Side-chain swaps in a nanobody against a ribonuclease P protein

The target is the ribonuclease P protein component of Negativicoccus succinicivorans.

Target sequence: MHELKKADRITQGYEYRRVYQHGRAVIANRLVLYVLPRQGEPTRVGFVTGKKVGNAVARNRARRLLREAYRLHRPQLKPGYHLVLVGRKRLAQASYAEAERDLLYVLRRAKLLQC

Starting nanobody, with each chain numbered sequentially: EVQLVESGGGLVQPGGSLRLSCAASGFTYPAYIDSWVRQAPGKGLEWIGRILPDGTTNYNPSLKSLVTISRDNSKNTLYLQMNSLRAEDTATYYCARGDINDLDSDPGDLSTLDYWGQGTTVTVSS

A model of the two together, with the target as the first chain:
Amino acid sequence: MHELKKADRITQGYEYRRVYQHGRAVIANRLVLYVLPRQGEPTRVGFVTGKKVGNAVARNRARRLLREAYRLHRPQLKPGYHLVLVGRKRLAQASYAEAERDLLYVLRRAKLLQC
Amino acid sequence: EVQLVESGGGLVQPGGSLRLSCAASGFTYPAYIDSWVRQAPGKGLEWIGRILPDGTTNYNPSLKSLVTISRDNSKNTLYLQMNSLRAEDTATYYCARGDINDLDSDPGDLSTLDYWGQGTTVTVSS
Repeated sequence: MHELKKADRITQGYEYRRVYQHGRAVIANRLVLYVLPRQGEPTRVGFVTGKKVGNAVARNRARRLLREAYRLHRPQLKPGYHLVLVGRKRLAQASYAEAERDLLYVLRRAKLLQC
Repeated sequence: EVQLVESGGGLVQPGGSLRLSCAASGFTYPAYIDSWVRQAPGKGLEWIGRILPDGTTNYNPSLKSLVTISRDNSKNTLYLQMNSLRAEDTATYYCARGDINDLDSDPGDLSTLDYWGQGTTVTVSS
């Protein structure tokens, strides 16, 4: 299993803003994916959960589901992208299988899977 | 700190066209539903339409033939194109933002809109 390291993540506010302003969005029931091409760079990801997802427990659960599903599928991703995954309210109550299904849906729609 | 500012309103003749703009600033969270809403003098708020983060639009059926919503993400600007304007289109026009988490609500449910501009007035008169 591959852990997400600091180098695999977007960490700065300007990196998030760049993805939002110049990338494209793909919407699923439990999450939104923003995708910005970054040719010549490894693929990196940021995770966002908004206030309307719920309390701290709900937001933490949603974030863990996004992070775990992403981590397990990271080896299948094309390089050269900056990504932001926004957890929606329904993610806090989702099973892992539901979260994974929505993640794969948006990754496929964005053509980010190597296979 | 967050702000929505409408512009482009004014006086227009019946049958005319007008494009309104809404500049967004100060927002760090990206996943909003952007909406246009209007209020004619002495009337309630009327939902016009919305645009989602992926570019999908939905319109009030009674206004669909008259309006087009678009957005330029690089300028953080939302637009409303209105055509074939009539006297009953005289109103204050607002842009507003609701969180993507409210997507499952009725598109015309204005209680989901968290941020509003001050409005720009359109008068359709000869």

All structures and binding effects here are computed rather than measured, and may be mistaken.

Q: Is predicted binding lower or higher after the nanobody swaps D99N and I100P?

A: Lower, so the starting design remains the reference, the best design so far, on which each trial builds. In the binder's CDR3 loop, Asp99 rests against target Lys52, while Ile100 packs against target Val32 and Arg88 and makes a backbone hydrogen bond to Arg88. The variant has no reliable pose. Asparagine removes a negative charge and proline removes the backbone NH, so either could be responsible.

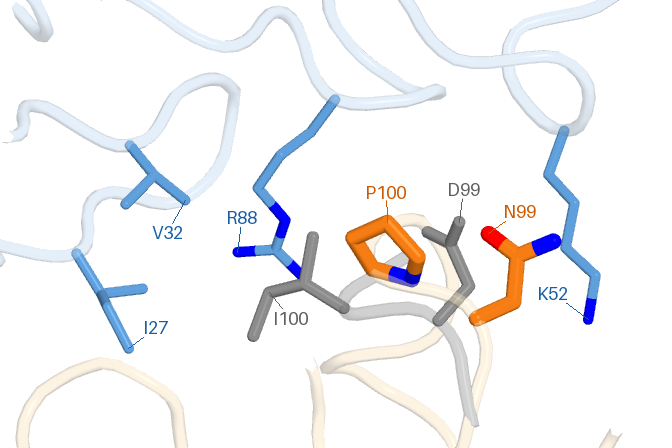
I100P and D99N laid onto the earlier pose, with old side chains gray, new ones orange, and target Ile27, Val32, Lys52 and Arg88 blue. Here and below, any dashes link polar atoms that lie close in one sampled model; the discussion ignores those that don't recur across predictions.

Q: Do D54I and D102S favour or disfavour binding?

A: They are predicted to disfavour it strongly. In the reference, the binder's Asp54 in CDR2 lies against target Ile27, and its Asp102 in CDR3 forms a salt bridge with target Lys52. The variant cannot be placed with confidence. Serine cannot keep that charge pairing, which may outweigh any hydrophobic contact isoleucine offers.

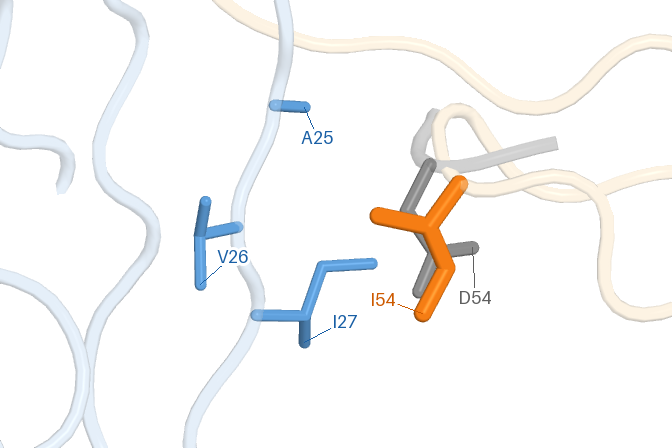
D54I beside target Ala25, Val26 and Ile27.

Q: Is the variant with A31W and D54M a stronger binder than the reference?

A: No, it is predicted to be much weaker. The binder's Ala31 in CDR1 only grazes target Tyr34 and Val86, and its Asp54 meets target Ile27. No dependable complex emerges after the swaps. Tryptophan may overfill the space around alanine, though its effect cannot be separated from methionine's.

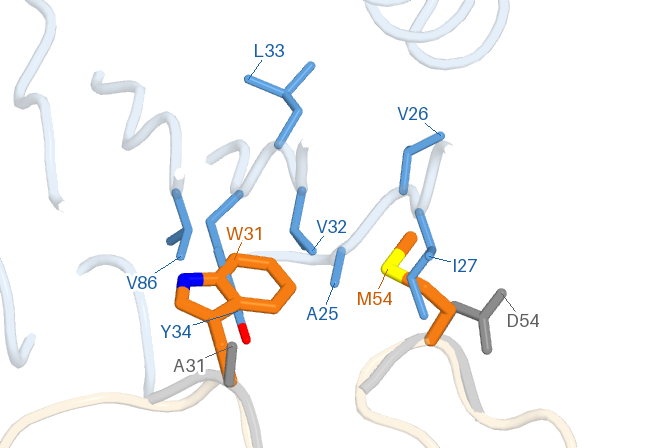
A31W and D54M laid onto the earlier pose, near target Ile27, Val32, Tyr34 and Val86.

Q: Do N101R and D104W reduce the binder's affinity for the target?

A: Yes, the computed affinity falls sharply. In CDR3, Asn101 lies against target Arg88 and Lys89 and hydrogen-bonds to the Lys89 backbone, while binder Asp104 forms a salt bridge with target Arg90. The variant's placement is uncertain, but adding a positive charge and removing a negative one probably suits this basic patch poorly.

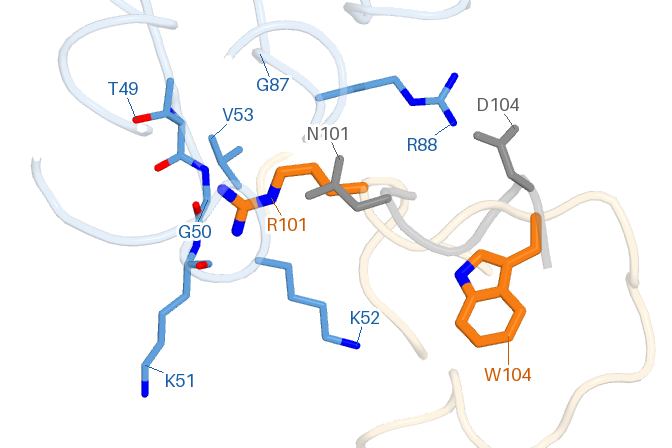
N101R and D104W laid onto the earlier pose, near target Lys51, Lys52 and Arg88.

Q: Is binding lower or higher after A31P and N101D?

A: Higher, by prediction, and this variant becomes the reference. Where alanine made only light contact, the binder's Pro31 packs against target Val32, Tyr34 and Val86, all on strands. Its Asp101 keeps the hydrogen bond to the target's Lys89 backbone and adds a salt bridge with target Arg88. Binder Tyr115 also gains a hydrogen bond to target Lys51.

The compact proline ring plausibly fills a hydrophobic gap, and aspartate adds a complementary charge with little change of shape. Neither swap can be credited alone.

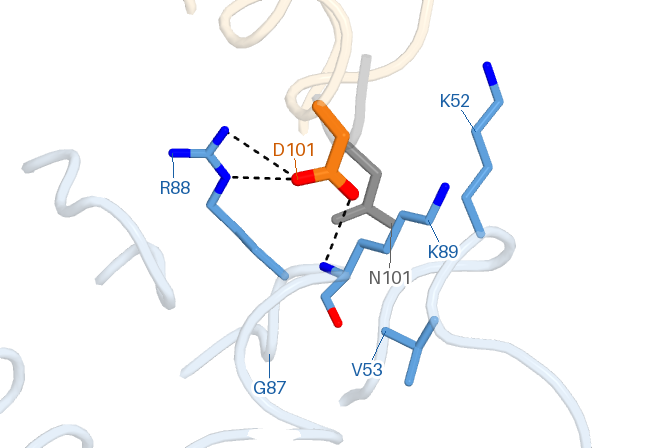
N101D among target Lys52, Arg88 and Lys89.

Q: Would P31W with D54M favour or disfavour binding?

A: The pair heavily disfavours modelled binding. It replaces the binder's Pro31, seated on target Val32, Tyr34 and Val86, and its Asp54, next to target Ile27, and leaves no trustworthy pose. Excess bulk is again plausible, but these are the same two incoming residues as before, so their effects remain entangled.

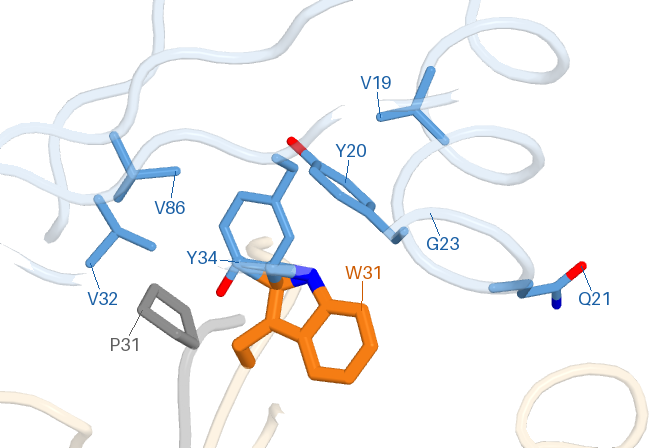
P31W with target Tyr20, Val32, Tyr34 and Val86.

Q: Do I100F and L103D make a stronger binder than the reference?

A: No, a far weaker one is predicted. The binder's Ile100 now packs against target Ile27 and Arg88, retaining its backbone hydrogen bond, and its Leu103 brushes the same residues. The new contacts cannot be read reliably. An aromatic ring may fit poorly at 100, or a charge at 103 may be unwelcome beside the target's isoleucine.

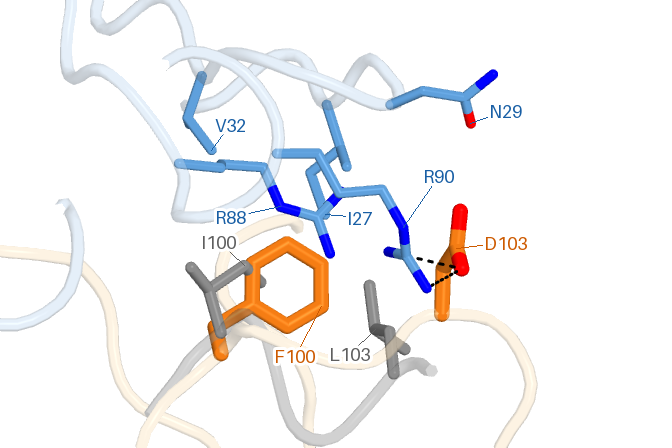
I100F and L103D near target Ile27, Val32, Arg88 and Arg90.

Q: Does combining P31R and L52Q reduce affinity?

A: Yes, it greatly reduces the expected affinity. Binder Pro31 sits on target Val32, Tyr34 and Val86, and binder Leu52 in CDR2 just reaches target Ile27. The variant finds no convincing position. Both swaps bring polar groups to largely hydrophobic surfaces, where shedding their water would probably be costly.

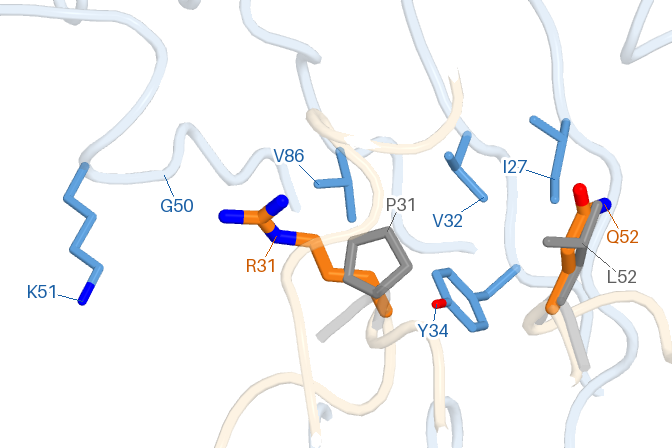
P31R and L52Q with target Ile27, Val32, Tyr34 and Val86.

Q: Is binding lower or higher after P30V and P53W?

A: It is predicted to be lower. In CDR1, Pro30 packs against target Tyr20, whereas valine only skims target Tyr20, Gly50 and Val86. In CDR2, tryptophan trades Pro53's contact with target Ile27 for target Ala25.

The binder's Phe27 gains packing with target Arg17, and its Asp99 a salt bridge with target Lys52. However, binder Pro31, Asp54 and Asn73 lose their packing with target Val86, Ile27 and Gln21 respectively. This suggests that the nanobody shifts into a poorer overall fit.

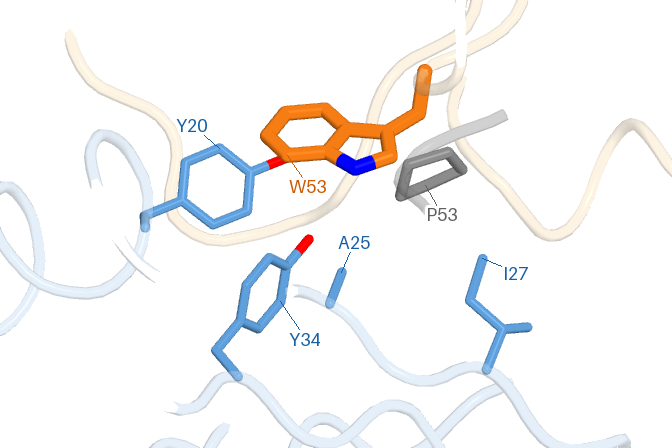
P53W near target Tyr20, Ala25, Ile27 and Tyr34.

Q: Do I100L and D102Y favour or disfavour binding?

A: They disfavour it in the prediction. The binder's Leu100 keeps isoleucine's packing with target Ile27 and Arg88 and its backbone hydrogen bond. Its Tyr102, however, makes no lasting contact where aspartate paired with target Lys52. Binder Asp99 picks up a bridge to that lysine, but binder Pro31 loses its packing with target Tyr34, and binder Tyr115 its bond to target Lys51. Losing Asp102 seems the likelier cause, though it is not tested alone.

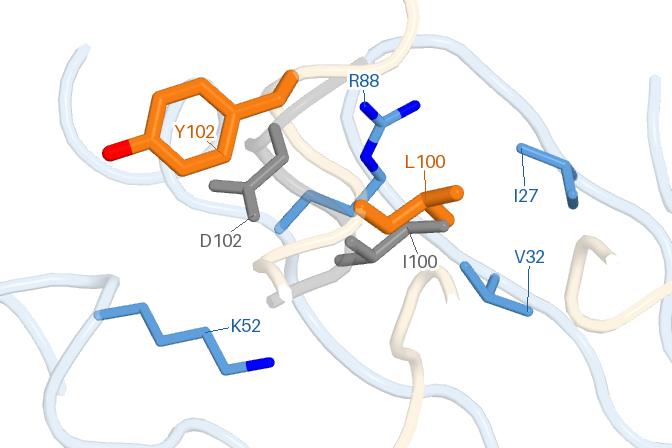
I100L and D102Y with target Ile27, Val32, Lys52 and Arg88.

Q: Is the variant with T28I and P30G a stronger binder than the reference?

A: Yes, it is predicted to be stronger, and both swaps carry forward. Binder position 28 has no steady contact as either threonine or isoleucine. Gly30 only brushes target Tyr20 and Tyr34, where proline packed against Tyr20. Between the swaps, binder Tyr29 gains packing with Arg17 and Gln21 on a target helix, although binder Tyr115 loses its bond to target Lys51. Glycine's flexible backbone may let CDR1 position Tyr29 better.

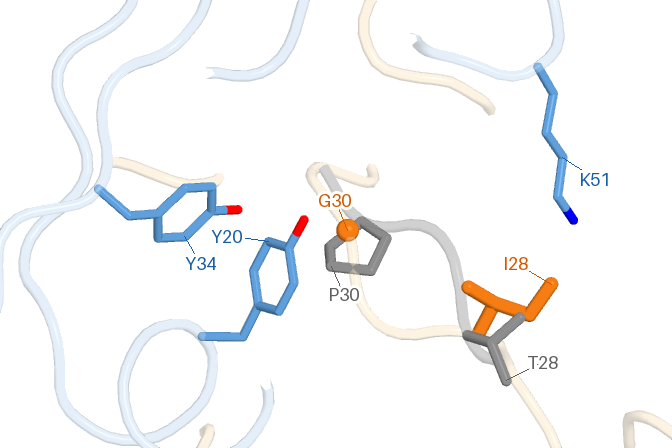
P30G and T28I with target Tyr20, Tyr34 and Lys51.

Q: Do G30R and D104F reduce affinity for the target?

A: Yes, predicted affinity drops steeply. The binder's Gly30 lies lightly against target Tyr20 and Tyr34, and its Asp104 here forms a salt bridge with target Arg88. The variant has no credible pose. Arginine may be too large at 30, and phenylalanine cannot replace the charge at 104.

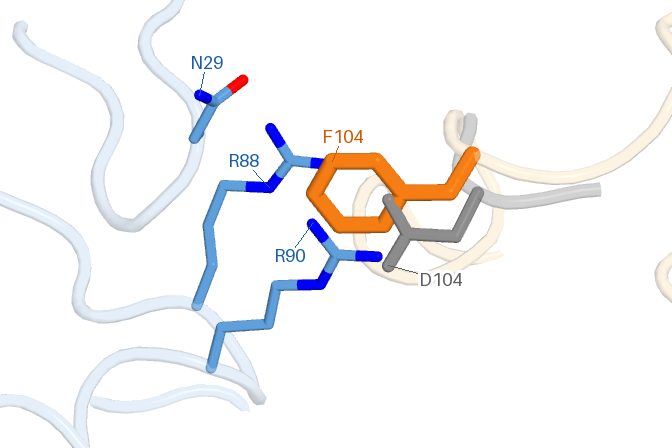
D104F beside target Asn29, Arg88 and Arg90.

Q: Is binding lower or higher after D106P and T112K?

A: Computed binding is higher, making this the new reference. In CDR3, position 106 has no stable target contact before or after, and Lys112 gives up threonine's faint touch on target Lys52. Binder Tyr29 gains a hydrogen bond to target Arg17 and loses its packing with target Gln21. The contacts at the swapped sites do not explain the gain. Proline might steady the loop, but that is conjecture.

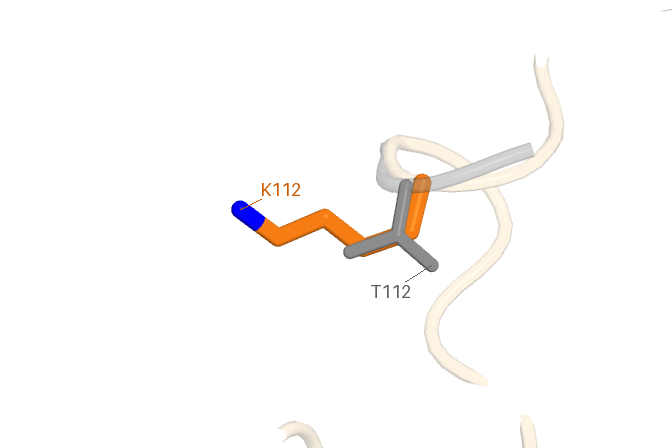
T112K, with no target residue close enough to be drawn.

Q: Would G30V with D104W favour or disfavour binding?

A: The pair is expected to disfavour it greatly. The binder's Val30 adds only a glancing contact with target Val48, and its Tyr29 loses the hydrogen bond to target Arg17. Binder Asp104, now bridging to both Arg88 and Arg90 of the target, gives way to a tryptophan resting on target Asn29 and Arg90. That packing appears a poor substitute for charge pairing, though valine may share the blame.

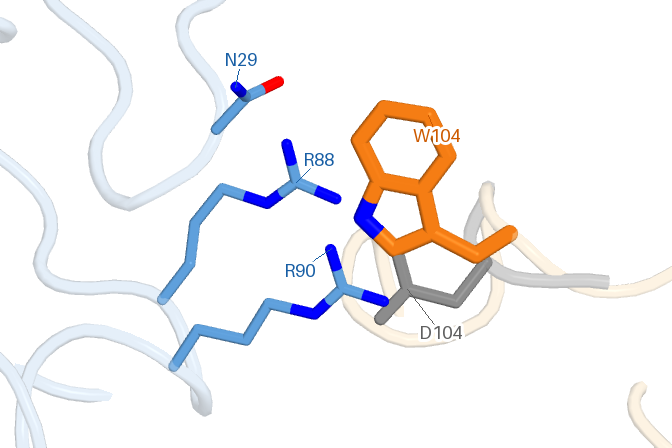
D104W beside target Asn29, Arg88 and Arg90.

Q: Do P31V and P53L give a stronger binder than the reference?

A: No, the modelled binding is far weaker. The binder's Pro31 covers target Val32, Tyr34 and Val86, and its Pro53 meets target Ile27. Both replacements are hydrophobic, yet the variant cannot be positioned reliably. Proline's shape or backbone restraint therefore seems to matter at one or both sites.

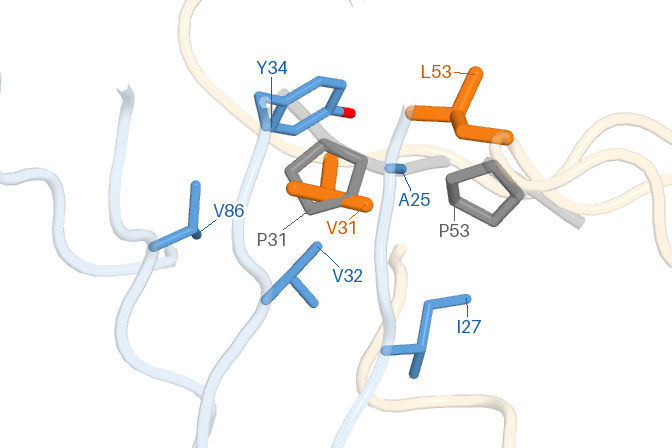
P31V and P53L near target Ile27, Val32, Tyr34 and Val86.

Q: Do D101E and D104W reduce the binder's affinity?

A: Yes, a large reduction is predicted. The binder's Glu101 keeps aspartate's salt bridge with target Arg88 and its bond to the target's Lys89 backbone, and also reaches target Lys52. Binder Trp104 again exchanges salt bridges for packing with target Asn29 and Arg90. Binder Tyr29 loses its bond to target Arg17, while binder Asp54 and Ile100 lose packing with target Ala25 and Arg88 respectively. D104W is the likelier cause, although it never appears alone.

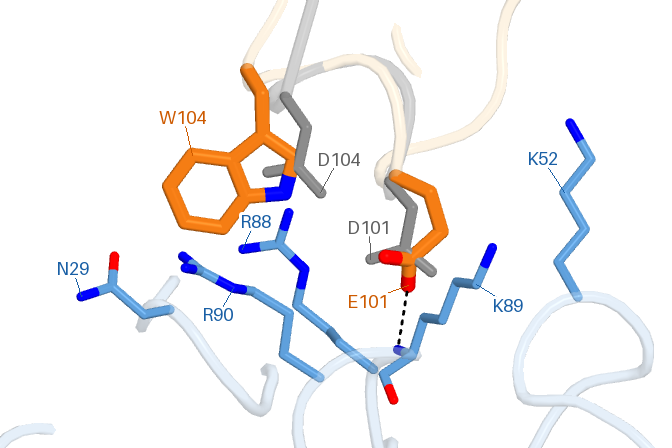
D101E and D104W with target Asn29, Lys52, Arg88, Lys89 and Arg90.

Q: Which design is best overall?

A: The one combining T28I, P30G, A31P, N101D, D106P and T112K. It is predicted to bind far better than the start, and its interface is modelled with confidence.

Its sequence: EVQLVESGGGLVQPGGSLRLSCAASGFIYGPYIDSWVRQAPGKGLEWIGRILPDGTTNYNPSLKSLVTISRDNSKNTLYLQMNSLRAEDTATYYCARGDIDDLDSPPGDLSKLDYWGQGTTVTVSS

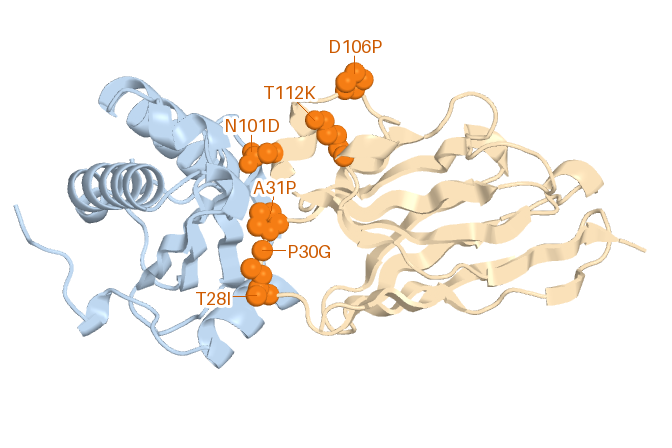
The whole final complex, with the target pale blue, the binder pale orange, and side chains that differ from the start as orange spheres.

Q: What does this target want from a binder?

A: The predictions favour an acidic CDR3 facing the target's basic residues. Binder Asp101 and Asp104 engage the target stretch from Arg88 to Arg90, while binder Asp102 and Asp114 pair with target Lys52, with Asp99 packed alongside. Placement seems to matter more than net charge, since the swaps at 106 and 112 make the binder more positive yet improve predicted binding.

They also favour compact packing on the target's strands: binder Pro31 on Val32, Tyr34 and Val86, and binder Leu52, Pro53 and Asp54 around Ile27. The binder's aliphatic Ile100 lies against target Arg88. At the target helix, binder Tyr29, next to a small Gly30, meets Arg17 and Tyr20, and framework Asn73 meets Gln21.

Because all swaps come in pairs, lessons about single positions remain inferences. With that caution, the predictions argue against removing the binder's acids at 102 or 104, placing arginine at 101, replacing the prolines at 31 or 53, putting proline or an aromatic ring at 100, or adding bulk at 30 or 54.